The target was an ATP synthase F1 complex delta/epsilon subunit N-terminal domain-containing protein from unclassified Candidatus Omnitrophota.

Target sequence: MAPSYKLRVITPHGEAYSGDVTHTLLPAEDGLVGVLAHHAPYVTSSQGGPLRIRETDGSEKVFRVGIGFFEVAHNEATFLTQSFTSTLSH

Starting nanobody: QVQLVESGGGLVQPGGRLRLSCAASGFTFSRAYMQWYRQSPGTERELVAAISGGPGGTDYGDSVKGRFTISRDNAKTTVYLEMNSLKPEDTATYYCSADDGYGRYWGRGTQVTVSS

Modelled complex:
Amino acid sequence: MAPSYKLRVITPHGEAYSGDVTHTLLPAEDGLVGVLAHHAPYVTSSQGGPLRIRETDGSEKVFRVGIGFFEVAHNEATFLTQSFTSTLSH
Amino acid sequence: QVQLVESGGGLVQPGGRLRLSCAASGFTFSRAYMQWYRQSPGTERELVAAISGGPGGTDYGDSVKGRFTISRDNAKTTVYLEMNSLKPEDTATYYCSADDGYGRYWGRGTQVTVSS
Repeated sequence: MAPSYKLRVITPHGEAYSGDVTHTLLPAEDGLVGVLAHHAPYVTSSQGGPLRIRETDGSEKVFRVGIGFFEVAHNEATFLTQSFTSTLSH
Repeated sequence: QVQLVESGGGLVQPGGRLRLSCAASGFTFSRAYMQWYRQSPGTERELVAAISGGPGGTDYGDSVKGRFTISRDNAKTTVYLEMNSLKPEDTATYYCSADDGYGRYWGRGTQVTVSS
């Protein structure tokens, strides 16, 4: 029952991720920033690093993102980034 | 080795206050996303408060808004939870959690009991 918001990750090659999430932990310039649903309007730059998301089914996924910026407003979030890759599995 | 050691729990009367501390080591604290969770017997662990490593701010669970305050001291690598206007419903084991982007870590917890 956790509230959710729409997250999109956009690269030069197009939309690399789109989904409903309950939490995003993103690598902002000065540290990791957690974003829950209904967050106040917020924009930050990112130098890249790990992006952790929690989807509405409770699953967590970890990705690597490159340089870019993150924006959330009106319960929608966009991460514009140079690259987006899955964490390697075992 | 990542370590999170909670302290400051105890027995307190309703309406009282406590300050919890979580001393951290083994990761880059200033960038980490730090959280407090709590769990009562027979319930799921619930988020109490969170604080971002950057200027992203703080978040609180609905049941504690206005009464609890999370803060951090990067020089001491410590996160705090100031707990005011305590109620019997706040009785739980309180856990410190850290996310450094590579993993999520948990402390062993500290007991808070609010009883007359």

No affinity measurements lie behind what follows; structures and outcomes alike are predictions.

The first mutant carried D99W in the nanobody's CDR3, where the aspartate had rested against target L25 and formed a salt bridge with target R52. Predicted binding was reduced. Tryptophan touched both residues and reached target L32, but the extra surface probably did not repay the loss of that salt bridge and another between binder R104 and target E60.

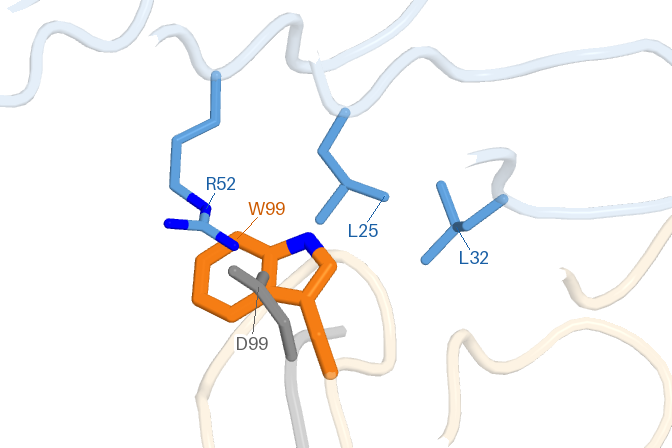
D99W, with the old side chain in gray, the new one in orange, and target L25, L32 and R52 in blue. These views use one predicted model apiece and draw its polar contacts as dashes; only those that persist from model to model count as bonds in the text.

Next, R31K and Y33F in CDR1 were combined with G53W in CDR2. R31 had hydrogen-bonded to the target backbone at A28 and E29, Y33 to target H23, and G53 to the backbone of target L32. The mutant ranked far worse. With no reliable pose, the blame could not be placed on any one replacement.

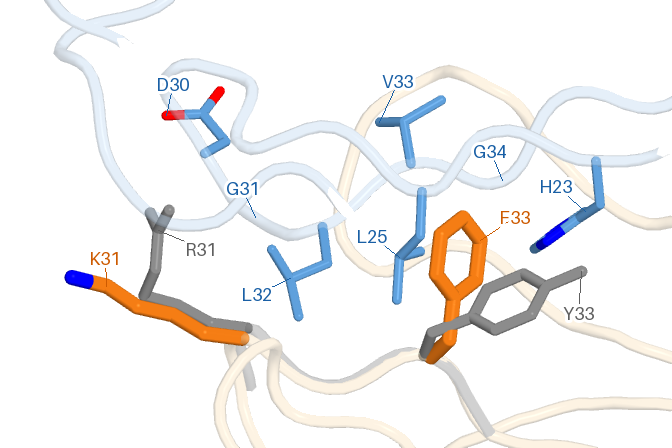
Y33F and R31K, laid onto the earlier pose beside target H23, L25 and L32.

R31K was then tried with D59I and D99E. Besides R31's backbone bonds, this involved D59's contact with target L36 and D99's salt bridge. The modelled interaction got much weaker, and no dependable pose emerged. Lysine and glutamate preserved charge but altered reach, which may have mattered, as may the isoleucine.

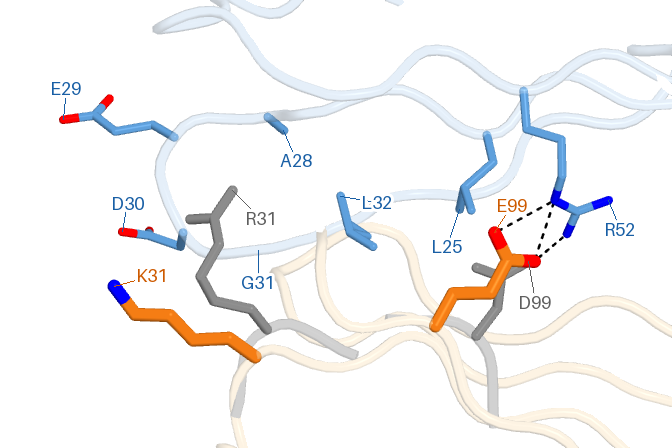
R31K and D99E, with target A28, E29, L25 and R52.

Another mutant joined Y33V to Y102Q and G103K. Y33 had lain against target H23, L25 and G34, while the two CDR3 residues only grazed the area around target R52. Predicted binding fell sharply, leaving no trustworthy pose. Losing the well-seated ring at 33 was a plausible cause, though this mutant did not isolate it.

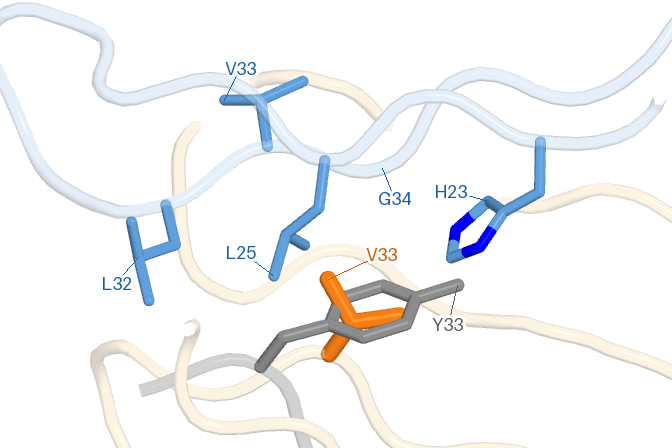
Y33V, with target H23, L25 and G34.

G56Y replaced a CDR2 glycine that had only brushed target V33, H39 and Y42. It ranked better and became the incumbent, the design carried forward. The tyrosine lay against target A28, D30, G31 and V33 and hydrogen-bonded to the D30 backbone. A ring with a polar tip apparently suited this loop, covering surface while satisfying a backbone group.

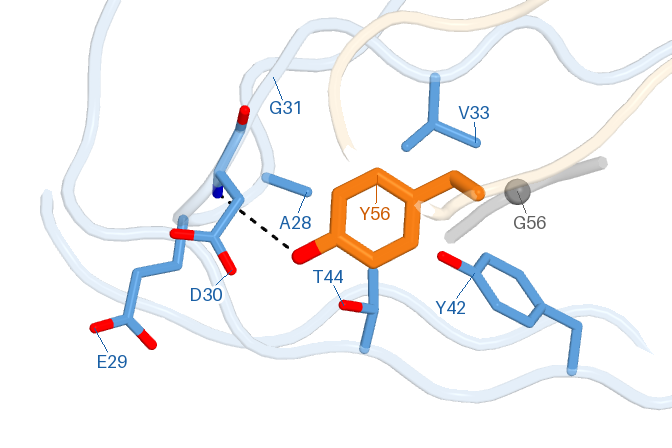
G56Y, with target A28, D30, G31 and V33.

On this background, D99W again replaced the aspartate beside target L25 and R52. Predicted binding was essentially unchanged, so the incumbent stayed. Tryptophan touched both residues without the salt bridge, and binder Y102 left target P50, suggesting a roughly even trade.

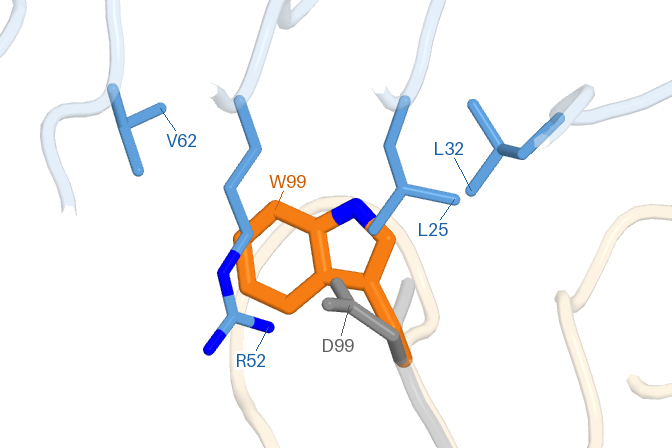
D99W, with target L25, L32, R52 and V62.

Then came G53A, Y56G and G101K together. G53 had paired with the backbone of target L32, Y56 had covered the loop around target D30, and G101 in CDR3 had made only glancing contacts. The modelled interaction got stronger, and this mutant became the incumbent.

A53 kept the backbone bond and added contact with target G31, the restored G56 hydrogen-bonded through its backbone to target H39, and K101 hardly met the target. Binder D59 gained a bond to the backbone of target L36, and framework L47 settled against that leucine, although binder R31 lost its bond to target A28. CDR2 may have seated better as a whole, but no single replacement could take the credit.

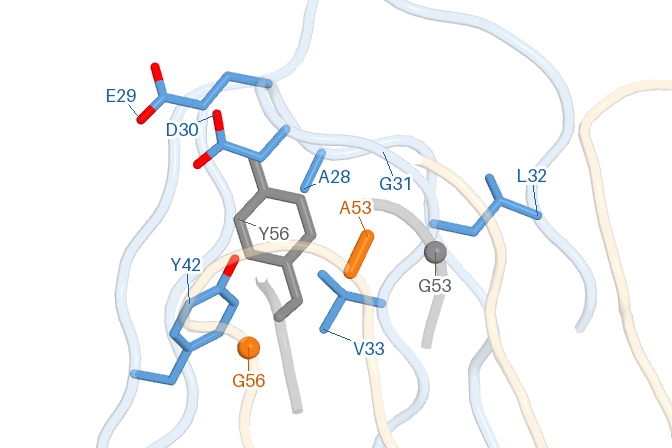
Y56G and G53A, with target D30, G31, L32 and V33.

G54Y changed a CDR2 glycine that had skimmed target D30. It was predicted to diminish binding greatly. The tyrosine reached target V33 and Y42, but binder P55 lost its contact with target D30, and the newly gained interactions with target L36 disappeared. The ring probably found its place by displacing the loop.

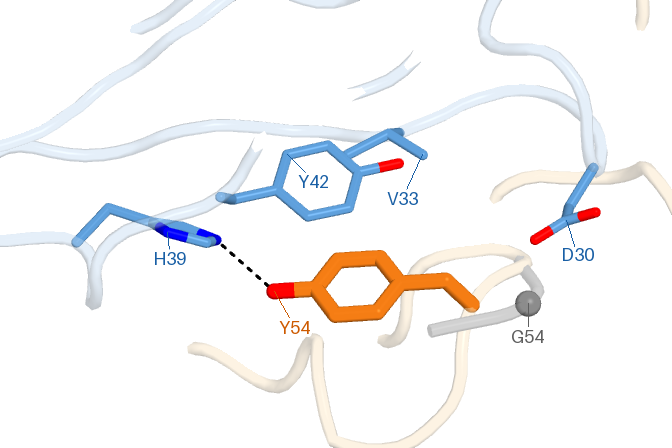
G54Y, with target D30, V33, H39 and Y42.

Y33V was now tested alone, replacing the tyrosine that bonded to target H23 and lay against L25, L32 and G34. It ranked far worse, with no credible pose. Valine has neither the reach nor the hydroxyl of tyrosine, so it likely could not span these target strands.

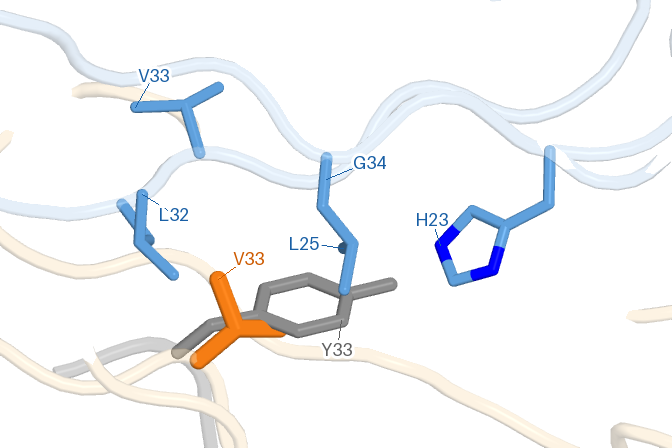
Y33V, with target H23, L25, L32 and G34.

R31Y exchanged an arginine that bonded to the backbone of target E29 and touched D30 and G31. The mutant ranked about the same and was not kept. Tyrosine preserved the backbone pairing with target L32 and leaned on G31 and L32, perhaps offsetting the hydrogen bonds lost at target E29, L36 and H39.

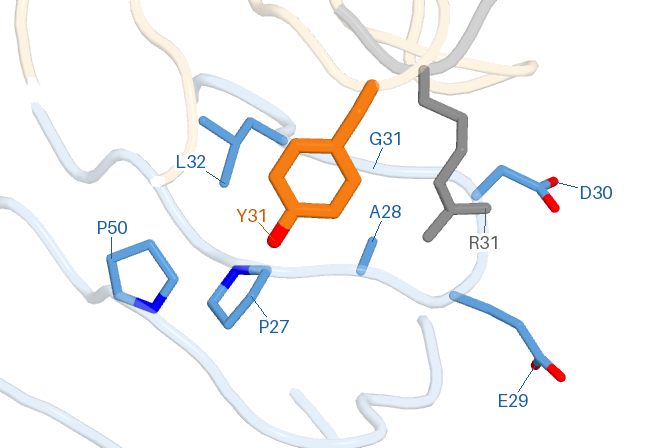
R31Y, with target E29, D30, G31 and L32.

S52R altered the CDR2 serine that sat against target V33 and hydrogen-bonded to the backbone of target G34. Predicted binding was greatly reduced, and the nanobody could not be placed with confidence. Serine bonds at close range, so there was probably no room for arginine.

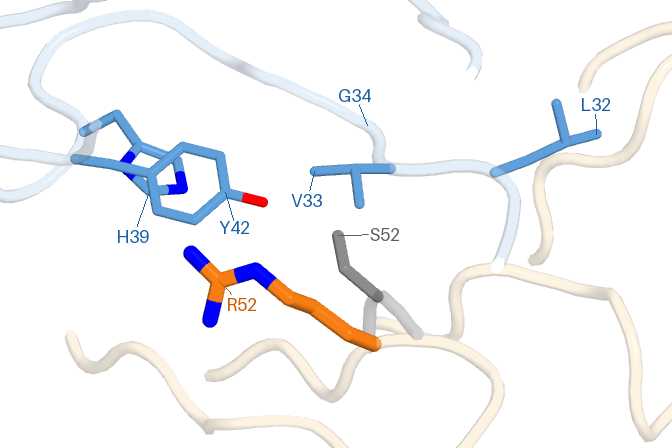
S52R, with target V33, G34, H39 and Y42.

The next mutant combined A53K, P55D and K101G. A53 had touched target G31 and P55 target D30, while K101 was scarcely engaged. It ranked worse. K53 spread along target D30 to V33 and bonded to the E29 backbone, while binder R31 lost its own bond there; D55 bonded to target Y42. Competition for E29 or the loss of proline's rigidity might have been responsible, but the replacements were not separated.

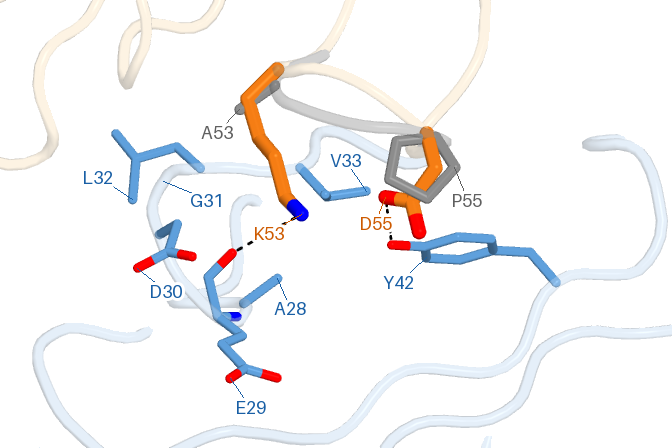
A53K and P55D, with target E29, D30, V33 and Y42.

D99Y returned to the aspartate that touched target L25 and paired with target R52. This replacement was predicted to boost binding and gave a new incumbent. Tyrosine lay against both residues, and binder R104 no longer sat near the like charge of R52. A flat ring can suit leucine and arginine, but tryptophan had brought no gain on earlier backgrounds, so tyrosine's smaller size or the changed surroundings probably mattered.

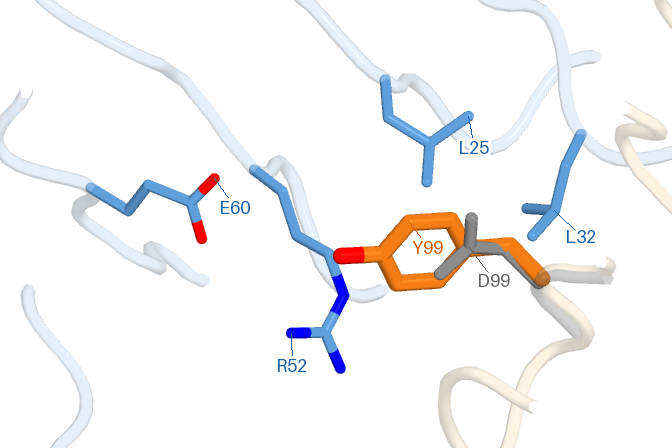
D99Y, with target L25, L32, R52 and E60.

With Y99 in place, S52R again replaced the serine facing target V33 and G34. The mutant ranked far worse and had no reliable pose. The change in CDR3 had apparently done nothing to make room in CDR2.

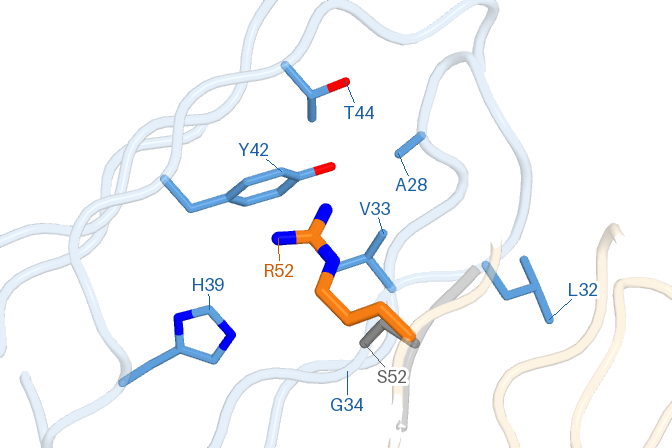
S52R, laid onto the earlier pose beside target V33, G34 and Y42.

G56E replaced the glycine whose backbone bonded to target H39. The modelled interaction became much weaker. Glutamate touched target V33 and Y42 but sat close to the negative charge of D30, and the hydrogen bonds to target H39 and L36 were lost. Repulsion may have added to a disturbance of the loop.

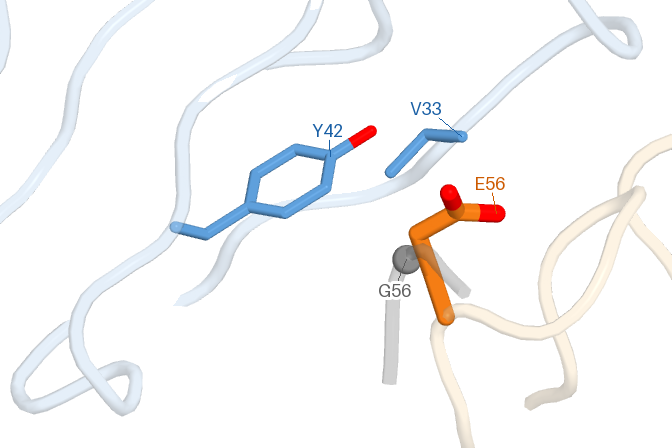
G56E, with target V33 and Y42.

G56L put an uncharged side chain on the same glycine next to target H39. Predicted binding again dropped steeply. Leucine touched target Y42, and the same hydrogen bonds vanished, so charge alone seemed an insufficient explanation. Nor was bulk always harmful, since tyrosine had helped here earlier. That ring had found its own backbone bond, and the loop may have been more accommodating before A53 and K101 arrived.

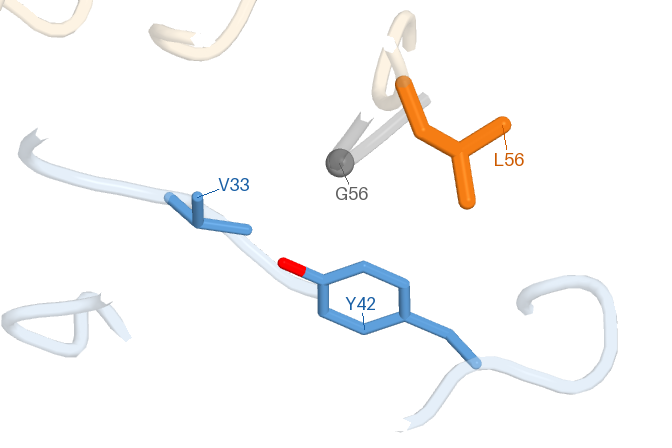
G56L, with target V33 and Y42.

Y33L substituted leucine for the tyrosine spanning target H23, L25, L32 and G34. It ranked worse. The nanobody adopted a different pose, with L33 against target G68, L80 and Q82. As with valine, hydrophobic character alone appeared unable to hold the original site.

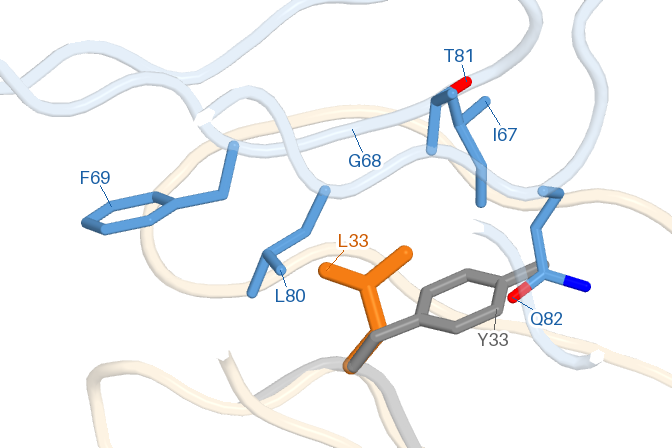
Y33L, with the old binder laid onto the new pose beside target G68, L80 and Q82.

G103D changed a CDR3 glycine at the fringe of target R52. Predicted binding stayed about level, and the incumbent remained. The aspartate found no lasting partner. Binder Y102 gained contacts with target P50, R52 and V62 while interactions at target L36 and H39 were lost, and these shifts may have cancelled out.

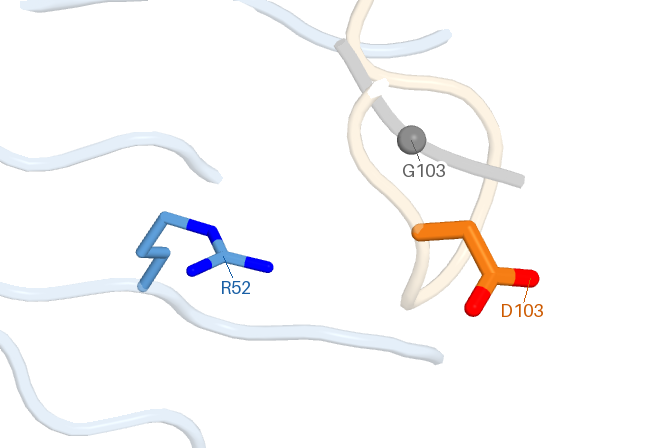
G103D, with target R52.

R31Y was retried on the Y99 background, replacing the arginine that ran along target E29, D30 and G31. This time predicted binding was reduced. Tyrosine again touched target G31 and L32 and gave up the E29 bond. The contacts did not explain why the same exchange had been neutral before.

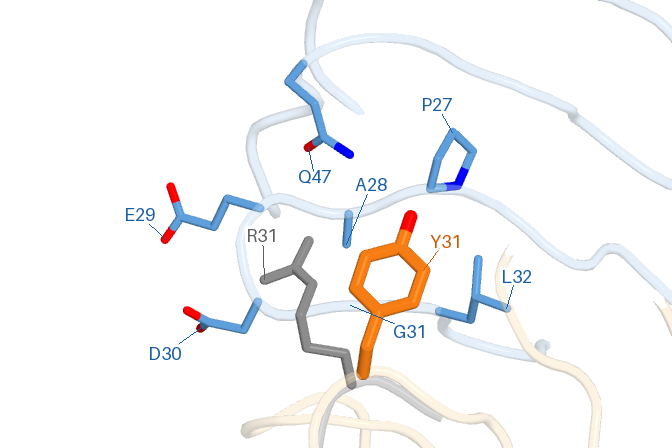
R31Y, with target E29, D30, G31 and L32.

The best design overall was therefore the D99Y mutant, which also carried G53A and G101K, with position 56 back at glycine. It ranked far better than the starting nanobody, and its interface was predicted with confidence.

Final nanobody: QVQLVESGGGLVQPGGRLRLSCAASGFTFSRAYMQWYRQSPGTERELVAAISAGPGGTDYGDSVKGRFTISRDNAKTTVYLEMNSLKPEDTATYYCSAYDKYGRYWGRGTQVTVSS

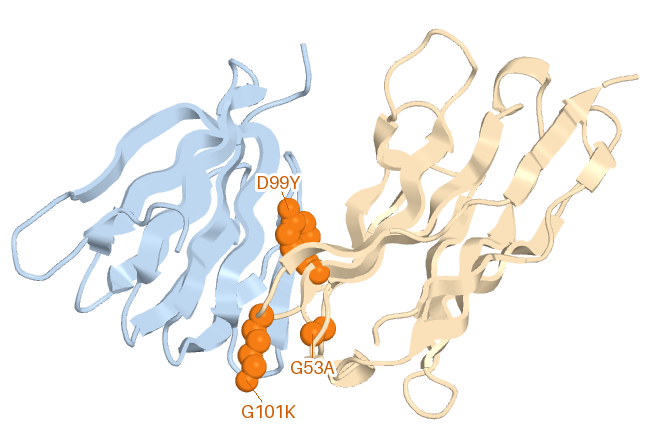
The final complex, with the target in pale blue, the binder in pale orange, and G53A, D99Y and G101K as orange spheres.

The predictions favored a binder that followed the target's backbone closely from E29 to L36. Binder R31 and A53 paired backbone to backbone with target L32, while R31 also bonded to target E29, a small polar S52 to target G34, and D59 to target L36, with framework L47 alongside. On the neighboring strands, the predictions favored tyrosines: one at binder position 33 to bond with target H23 and cover L25, and one at 99 to lie against target L25 and R52. In CDR2 they favored a compact loop, with glycines at 54 and 56 and P55 against target D30. A53 and K101 arrived together, so their separate worth remained unknown.

The replacements to avoid were aliphatic residues at 33, arginine at 52, tyrosine at 54, and glutamate or leucine at 56, although tyrosine at 56 had helped the starting design. Tyrosine at 31 and tryptophan at 99 were neutral at best. Added side-chain contact tended not to improve predicted binding when it came at the cost of hydrogen bonds to the target's backbone.